# Working through a minibinder's interface with a Trm112 family protein

The starting design is a helical, 94-residue minibinder that sits against loops and helices of a Trm112 family protein from the TACK group.

Target sequence: MKRNMVEILACPMDKHHPLELFECGSDGDKVLEGALYCTECSRFYPIIDEIPVMLPDELRDKEEEMEFLKKNRESLPEKVTGSASPWHL

Starting design: NELRELKRIARELIRNIRSGEFERVLDRAERRLKRMYRRSRRHKRLIKQLDSLVLGFGRARQGKASERELEDLREALEEAVEEIEEEMEAEANQ

The two are predicted to dock like this:
């Protein structure tokens, strides 16, 4: 995901803008891994393999995302890893 | 057929980026991509990529996107069409 995309994204659940961006791994202007976070509903959306995962919960892969959170725990704020919806550590 | 449908969705978005129907086109695209994602066995990455671009129009849906932001999103959609076409060509050569 290009970093400047965060300026135009909105939460798919409540349309809140802007989302907060936390980068775990980047290459130039591209975020390879990270998280988007909605401060209104406390939801997170992981960025995995350059793609933000902004699908409905029933289409998201909980097991993959839990592994992602464990891998990136030190790079992500506690509100994402420990408290966010739809799941956390 | 999934690749052709993805390409049609992306092209429809490009054609309508500045039309009065754009919000309706975005809503339909989001529903179609969700259905496609449930069924797809081979193209989930391309579907997720296009879905993230549809959500990238959030400010445009609210009438708040600048011309530069709309052009950036249009260019990203054109790049997605190129990736879809590359995958179509790769499958034709199997």
């Amino acid at each position: 995901m290009k970093r400047n995309m965060v300026e135009i994204l909105a939460c798919p659940m409540d349309k809140h803008h802007p989302l907060e961006l936390f980068e775990c791994g980047s290459d130039g202007d591209k975020v390879l891994e990270g998280a988007l976070y909605c401060t209104e509903c406390s939801r997170f959306y992981p960025i995995i393999d350059e793609i933000p995962v902004m699908l409905p919960d029933e289409l998201r892969d909980k097991e993959e995302e839990m592994e992602f959170l464990k891998k990136n725990r030190e790079s992500l704020p506690e509100k994402v890893t420990g408290s966010a919806s739809p799941w956390h550590l | 057929n999934e690749l052709r449908e993805l390409k049609r969705i992306a092209r429809e978005l490009i054609r309508n980026i500045r039309s009065g129907e754009f919000e309706r086109v975005l809503d339909r695209a989001e529903r179609r991509l969700k259905r496609m994602y449930r069924r797809s066995r081979r193209h989930k990455r391309l579907i997720k990529q296009l879905d993230s671009l549809v959500l990238g129009f959030g400010r445009a849906r609210q009438g708040k996107a600048s011309e530069r932001e709309l052009e950036d999103l249009r260019e990203a959609l054109e790049e997605a069409v190129e990736e879809i076409e590359e995958e179509m060509e790769a499958e034709a050569n199997q």

Binder helices 2 and 3 rest on target Ile51, Pro52, Leu55 and Leu59, helix 4 reaches target His17, and helix 5 covers target Ile8. All structures and binding changes here are computed predictions, not measurements.

Each variant is compared with its parent, the best design so far. Residues belong to the binder unless marked as the target's.

## Y37I, Q49I, L55K and E69D

Tyr37 lies against target Leu55 and Leu59, Gln49 against target Ile51, and Glu69 against target Ile8. The binder's Leu55 grazes target Ala10, Pro12 and Met54. In what direction, if any, would these mutations move predicted binding?

Sharply downward. The variant cannot be placed reliably on the target, and no single mutation can be blamed.

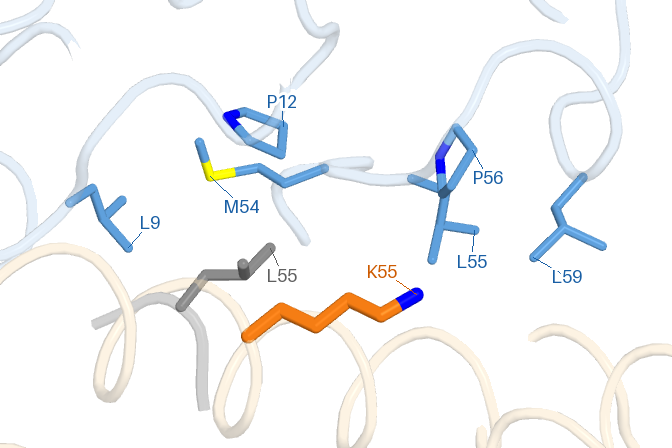
L55K near target Pro12, Met54 and Leu55, with the old side chain gray, the new one orange and target residues blue. The close-ups each come from a single predicted structure, whose polar contacts are dashed; the discussion ignores those that don't recur across predictions.

## Y37V, G56F, G58Y and R59T

Tyr37 contacts target Leu55 and Leu59, and Arg59 target His17. Gly56 skims target Ile8 and Leu9, and Gly58 target Ala10. Which way do these mutations push modelled binding?

Downward. Phe56 meets target Met1, Met5, Ile8 and Leu9, and Thr59 meets target Ile8, but Val37 nearly loses its partners and Tyr58 finds none. The losses may outweigh the added packing.

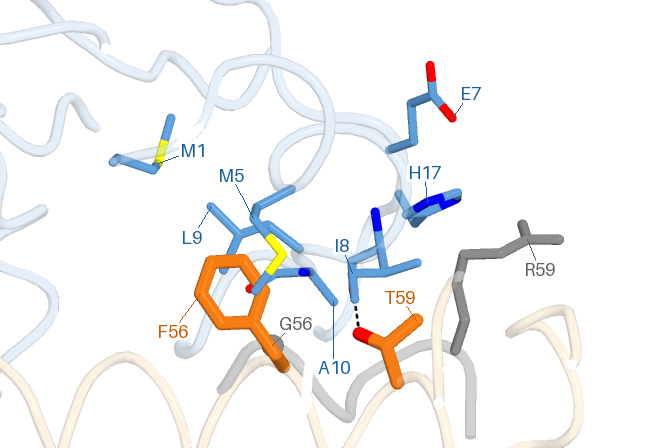
G56F and R59T near target Met5, Ile8, Leu9 and His17.

## R38Y, R45Y, E69L and D72S

Arg45 makes a salt bridge and a hydrogen bond with target Asp49 and touches target Ile51. Arg38 meets target Leu59, Glu69 meets target Ile8, and Asp72 has no lasting partner. Is this variant predicted to bind more strongly?

No, it appears far weaker, with no dependable pose. Neutral tyrosine cannot keep Arg45's salt bridge, which is one plausible contributor.

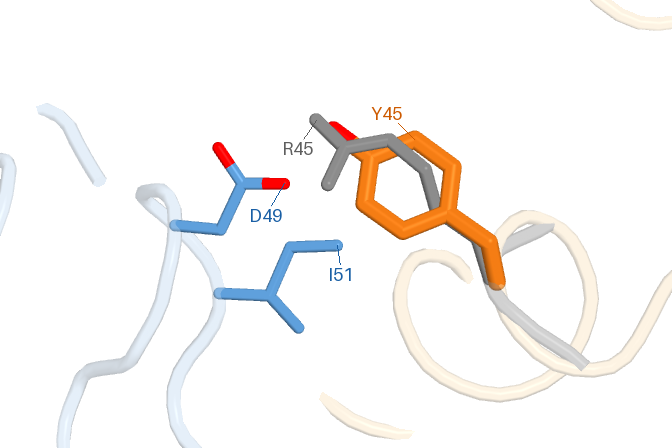
R45Y near target Asp49 and Ile51, with the variant overlaid on the parent's pose.

## K48M and E69R

Lys48 lies along target Ile51 and Leu55, and Glu69 along target Ile8. Would these mutations tighten or loosen the predicted grip?

Loosen it greatly. Both alter charge, but without a trustworthy pose there are no contacts to explain the loss.

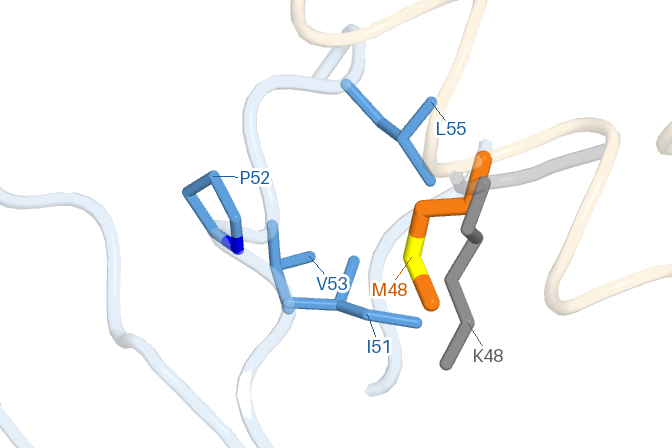
K48M near target Ile51, Pro52, Val53 and Leu55.

## D72I

Asp72 makes no consistent contact with the target. Is the D72I variant expected to keep, gain or lose binding?

It is likely to gain a great deal, and it becomes the parent. Ile72 nestles against target Asn4, Met5, Glu7 and Ile8. A branched hydrophobic side chain probably covers this helix face better than a carboxylate, which is costly to bury and could repel target Glu7.

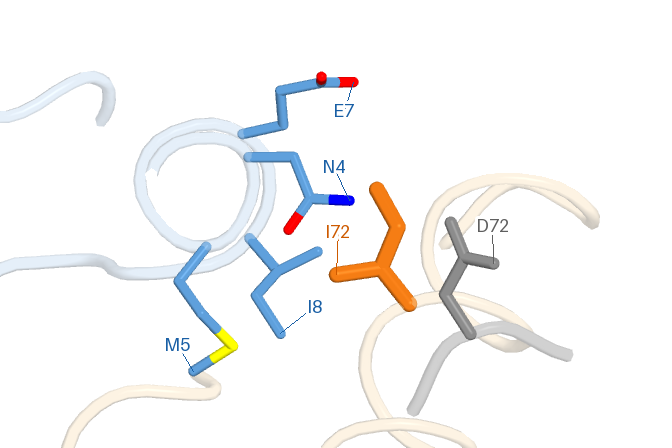
D72I near target Asn4, Met5, Glu7 and Ile8.

## R59Q

Arg59 leans on target His17. Does R59Q hurt predicted binding?

Yes, it does. Gln59 only brushes target Lys15, so the likely cost is giving up a contact without a substitute.

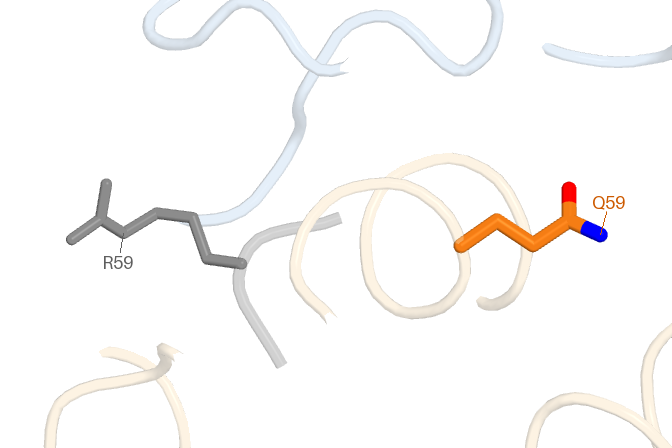
R59Q with the parent overlaid on the new pose and no target residue close enough to draw.

## G58Y

Gly58 lightly touches target Ile8 and Ala10. Where, if anywhere, would G58Y move computed binding?

Downward. Tyr58 holds no steady contact, and although Arg45 adds packing against target Asp49, binder Leu55 parts from target Leu55. Glycine's small size or backbone freedom may help seat the binder.

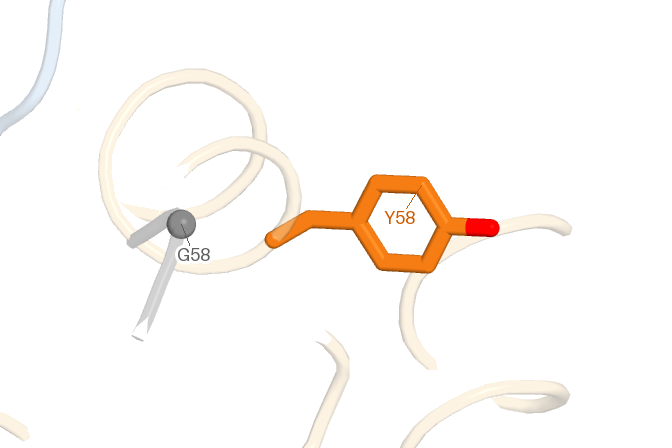
G58Y with the parent overlaid on the new pose and no target residue within drawing range.

## G56M and R59T

Gly56 shares a backbone hydrogen bond with target Ala10, and Arg59 contacts target His17. In which direction does this pair push predicted binding?

Steeply downward, leaving no reliable pose. Methionine may crowd the close approach of the two backbones, though R59T could also contribute.

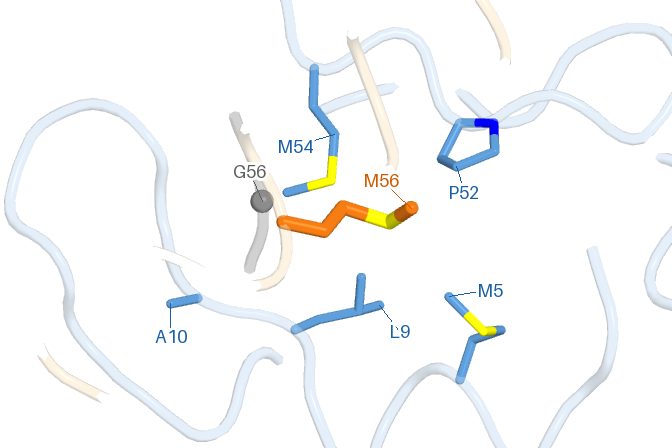
G56M near target Met5, Leu9, Ala10 and Met54.

## D51V and L55R

Binder Asp51 and Leu55 both rest on target Leu55. Is this variant predicted to bind more strongly?

Yes, it appears to, and both mutations carry forward. Val51 keeps its contact, while Arg55 stretches along target Pro12, Leu55 and Pro56 and hydrogen-bonds to the backbone of target Met54. Lys34 also gains target Pro56. Valine plausibly suits the nonpolar surface, and arginine offers a long stem with a hydrogen-bonding tip, but their effects cannot be separated.

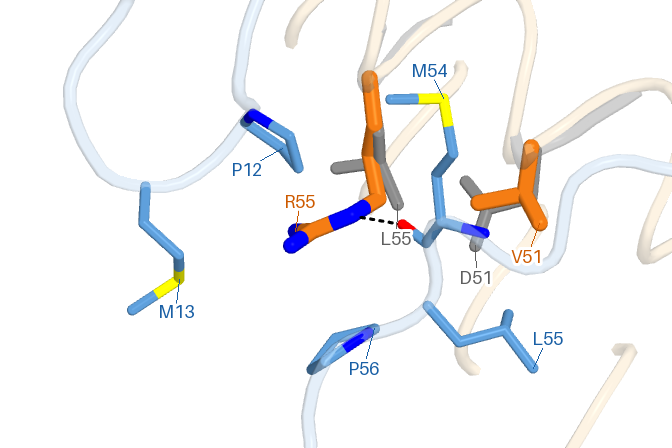
L55R and D51V near target Pro12, Met54, Leu55 and Pro56.

## Q49M and E69Q

Gln49 touches target Ile51, and Glu69 target Ile8. Would these mutations tighten or loosen the modelled grip?

Neither, likely, so the parent stays. Both contacts persist and Gln69 hydrogen-bonds to the backbone of target Glu7, but Leu53 leaves target Met5. Gain and loss may cancel.

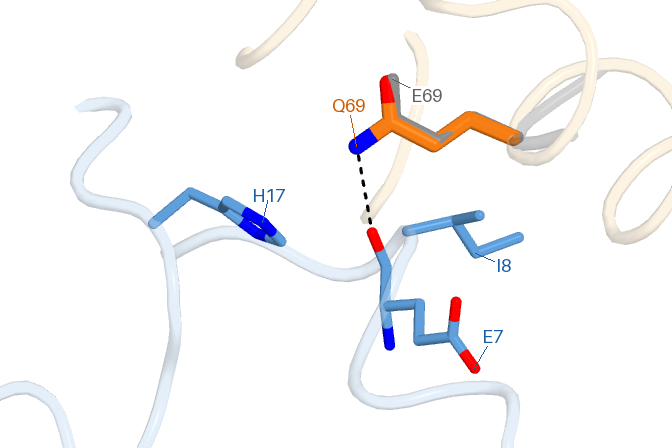
E69Q near target Glu7, Ile8 and His17.

## E69Q

Glu69 sits against target Ile8. Is E69Q alone expected to keep, gain or lose binding?

It is likely to keep it, and the parent is retained. The hydrogen bond to target Glu7 reappears, perhaps offset as Leu53 and Ile72 lose target Met5 and Glu79 loses packing against target Lys2.

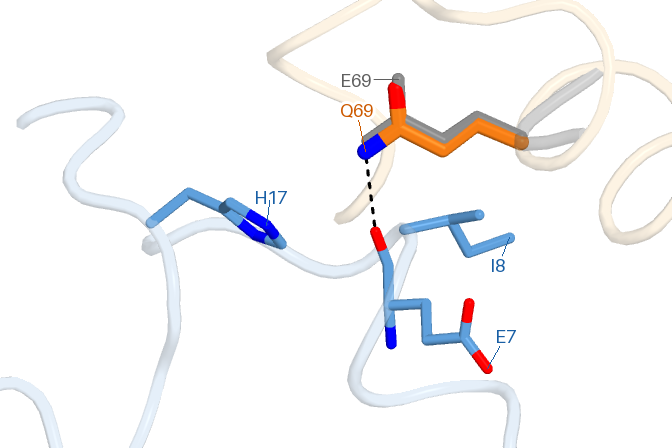
E69Q alone, beside target Glu7, Ile8 and His17.

## R61W and I72A

Arg61 has no stable partner, whereas Ile72 covers target Asn4, Met5, Glu7 and Ile8. Does this pair hurt predicted binding?

Yes, it hurts. Trp61 reaches target His17 and hydrogen-bonds to the backbone of target Ile8, but Ala72 retains only target Ile8, and Glu79 loses packing against target Lys2. Given the D72I result, shrinking residue 72 is the likelier cause.

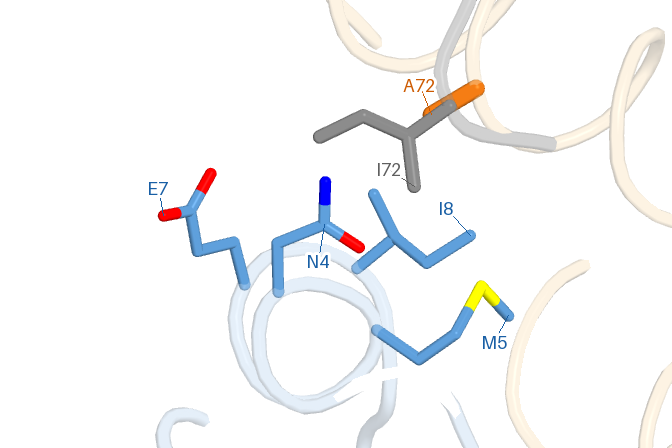
I72A near target Asn4, Met5, Glu7 and Ile8.

## R59L, R61A, E69D and L73G

Arg59 meets target His17, Arg61 is unengaged, and Glu69 and Leu73 contact target Ile8. In what direction, if any, would these mutations move computed binding?

It stays about level, and none is kept. Leu59 touches target Ile8 and His17, possibly compensating as Gly73 and Ile72 lose packing against target Ile8. Asp69 keeps that contact but nears the like charge of target Glu7, and Ala61 remains unengaged.

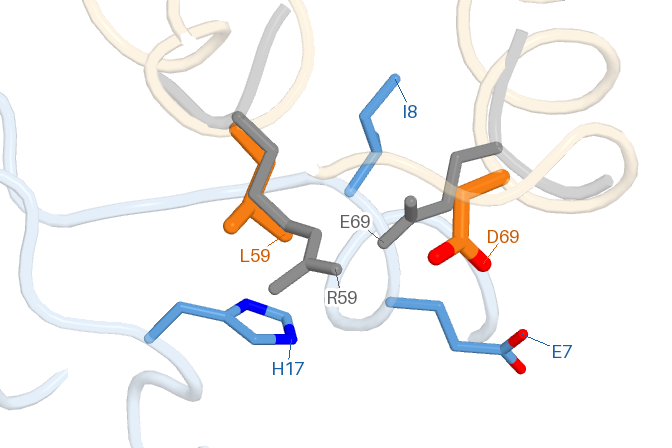
E69D and R59L near target Glu7, Ile8 and His17.

## R59P

Arg59 still rests on target His17. Which way does R59P push predicted binding?

Essentially nowhere, so the parent stands. Pro59 contacts target Ile8 instead, while Gly58 and Gln62 gain hydrogen bonds to the backbones of target Ile8 and Lys15, respectively. Unlike glutamine, proline seems to replace what is lost.

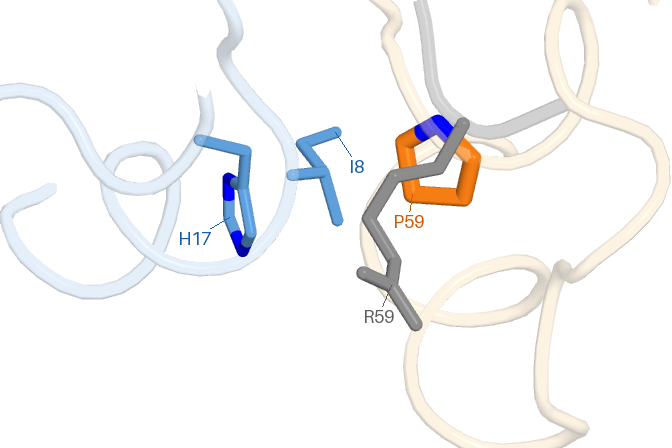
R59P near target Ile8 and His17.

## Q49M, R59P, E69Q and L73A

Gln49 contacts target Ile51, Arg59 target His17, and both Glu69 and Leu73 target Ile8. Is this combination predicted to bind more strongly?

Yes, it appears stronger and becomes the parent. Met49 keeps target Ile51, Pro59 touches target Ile8 and His17, and Gln69 and Gly58 hydrogen-bond to the backbones of target Glu7 and Ile8, respectively. Ala73 only grazes target Ile8, and Leu53 and Ile72 lose target Met5.

The first three mutations look neutral in earlier variants. Alanine may give them room to work together, but L73A is not tested alone.

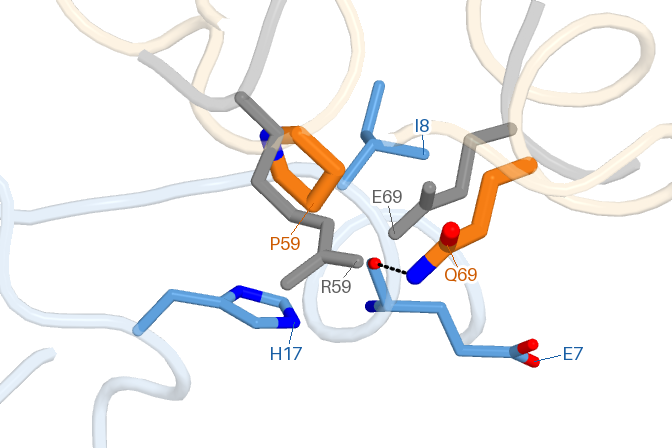
E69Q and R59P near target Glu7, Ile8 and His17.

## K48R and I72G

Lys48 lies against target Val53 and Leu55, and Ile72 against target Asn4, Glu7 and Ile8. Would these mutations tighten or loosen the predicted grip?

Loosen it. Arg48 keeps both contacts and adds a salt bridge to target Glu64, but Gly72 scarcely reaches target Ile8. The lost packing probably outweighs the new charge pair.

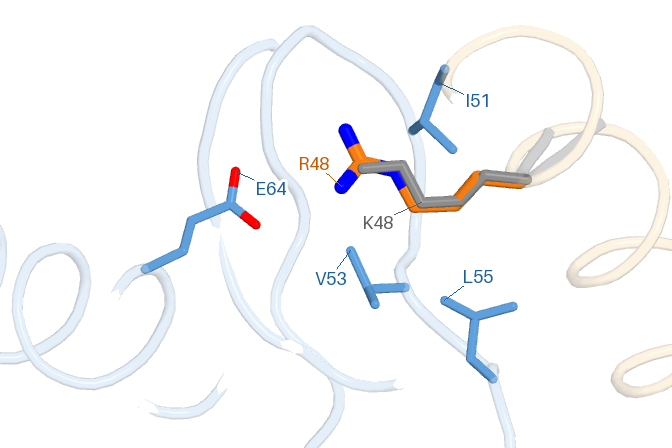
K48R near target Val53, Leu55 and Glu64.

## What the predictions favor

The best design carries Q49M, D51V, L55R, R59P, E69Q, D72I and L73A, and is predicted to bind far better than the start.

Its sequence: NELRELKRIARELIRNIRSGEFERVLDRAERRLKRMYRRSRRHKRLIKMLVSLVRGFGPARQGKASERQLEIAREALEEAVEEIEEEMEAEANQ

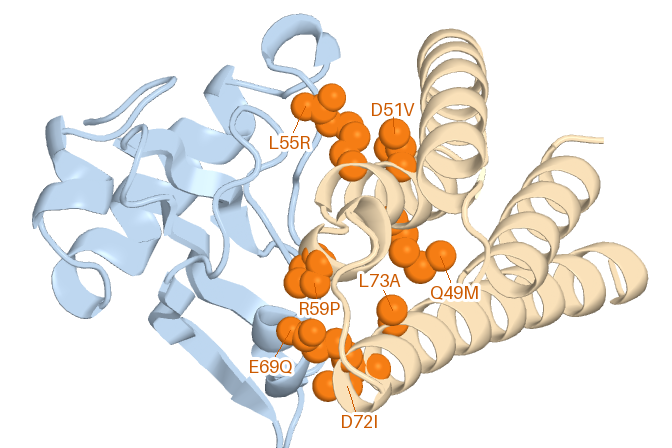
The final complex, with the target pale blue, the binder pale orange and side chains that differ from the start as orange spheres.

The predictions most clearly favor a substantial hydrophobic side chain, here isoleucine, at binder position 72, against the target helix bearing Ile8. Around target Leu55, they favor nonpolar Val51 together with Arg55, which reaches the target backbone. Tyr37 and Lys48 pack nearby, Ser52 adds hydrogen bonds, and Arg45 pairs with target Asp49.

Between these patches, they favor glycines at 56 and 58, whose backbones bond to target Ala10 and Ile8. Position 59 appears to need a side chain that contacts target His17 or Ile8. Met49, Pro59, Gln69 and Ala73 are favored as a set.

The predictions argue against bulk at 56 or 58, glutamine at 59, and a small or acidic residue at 72. Replacing Tyr37, Arg45 or Lys48 also looks risky, although each is changed only alongside other mutations.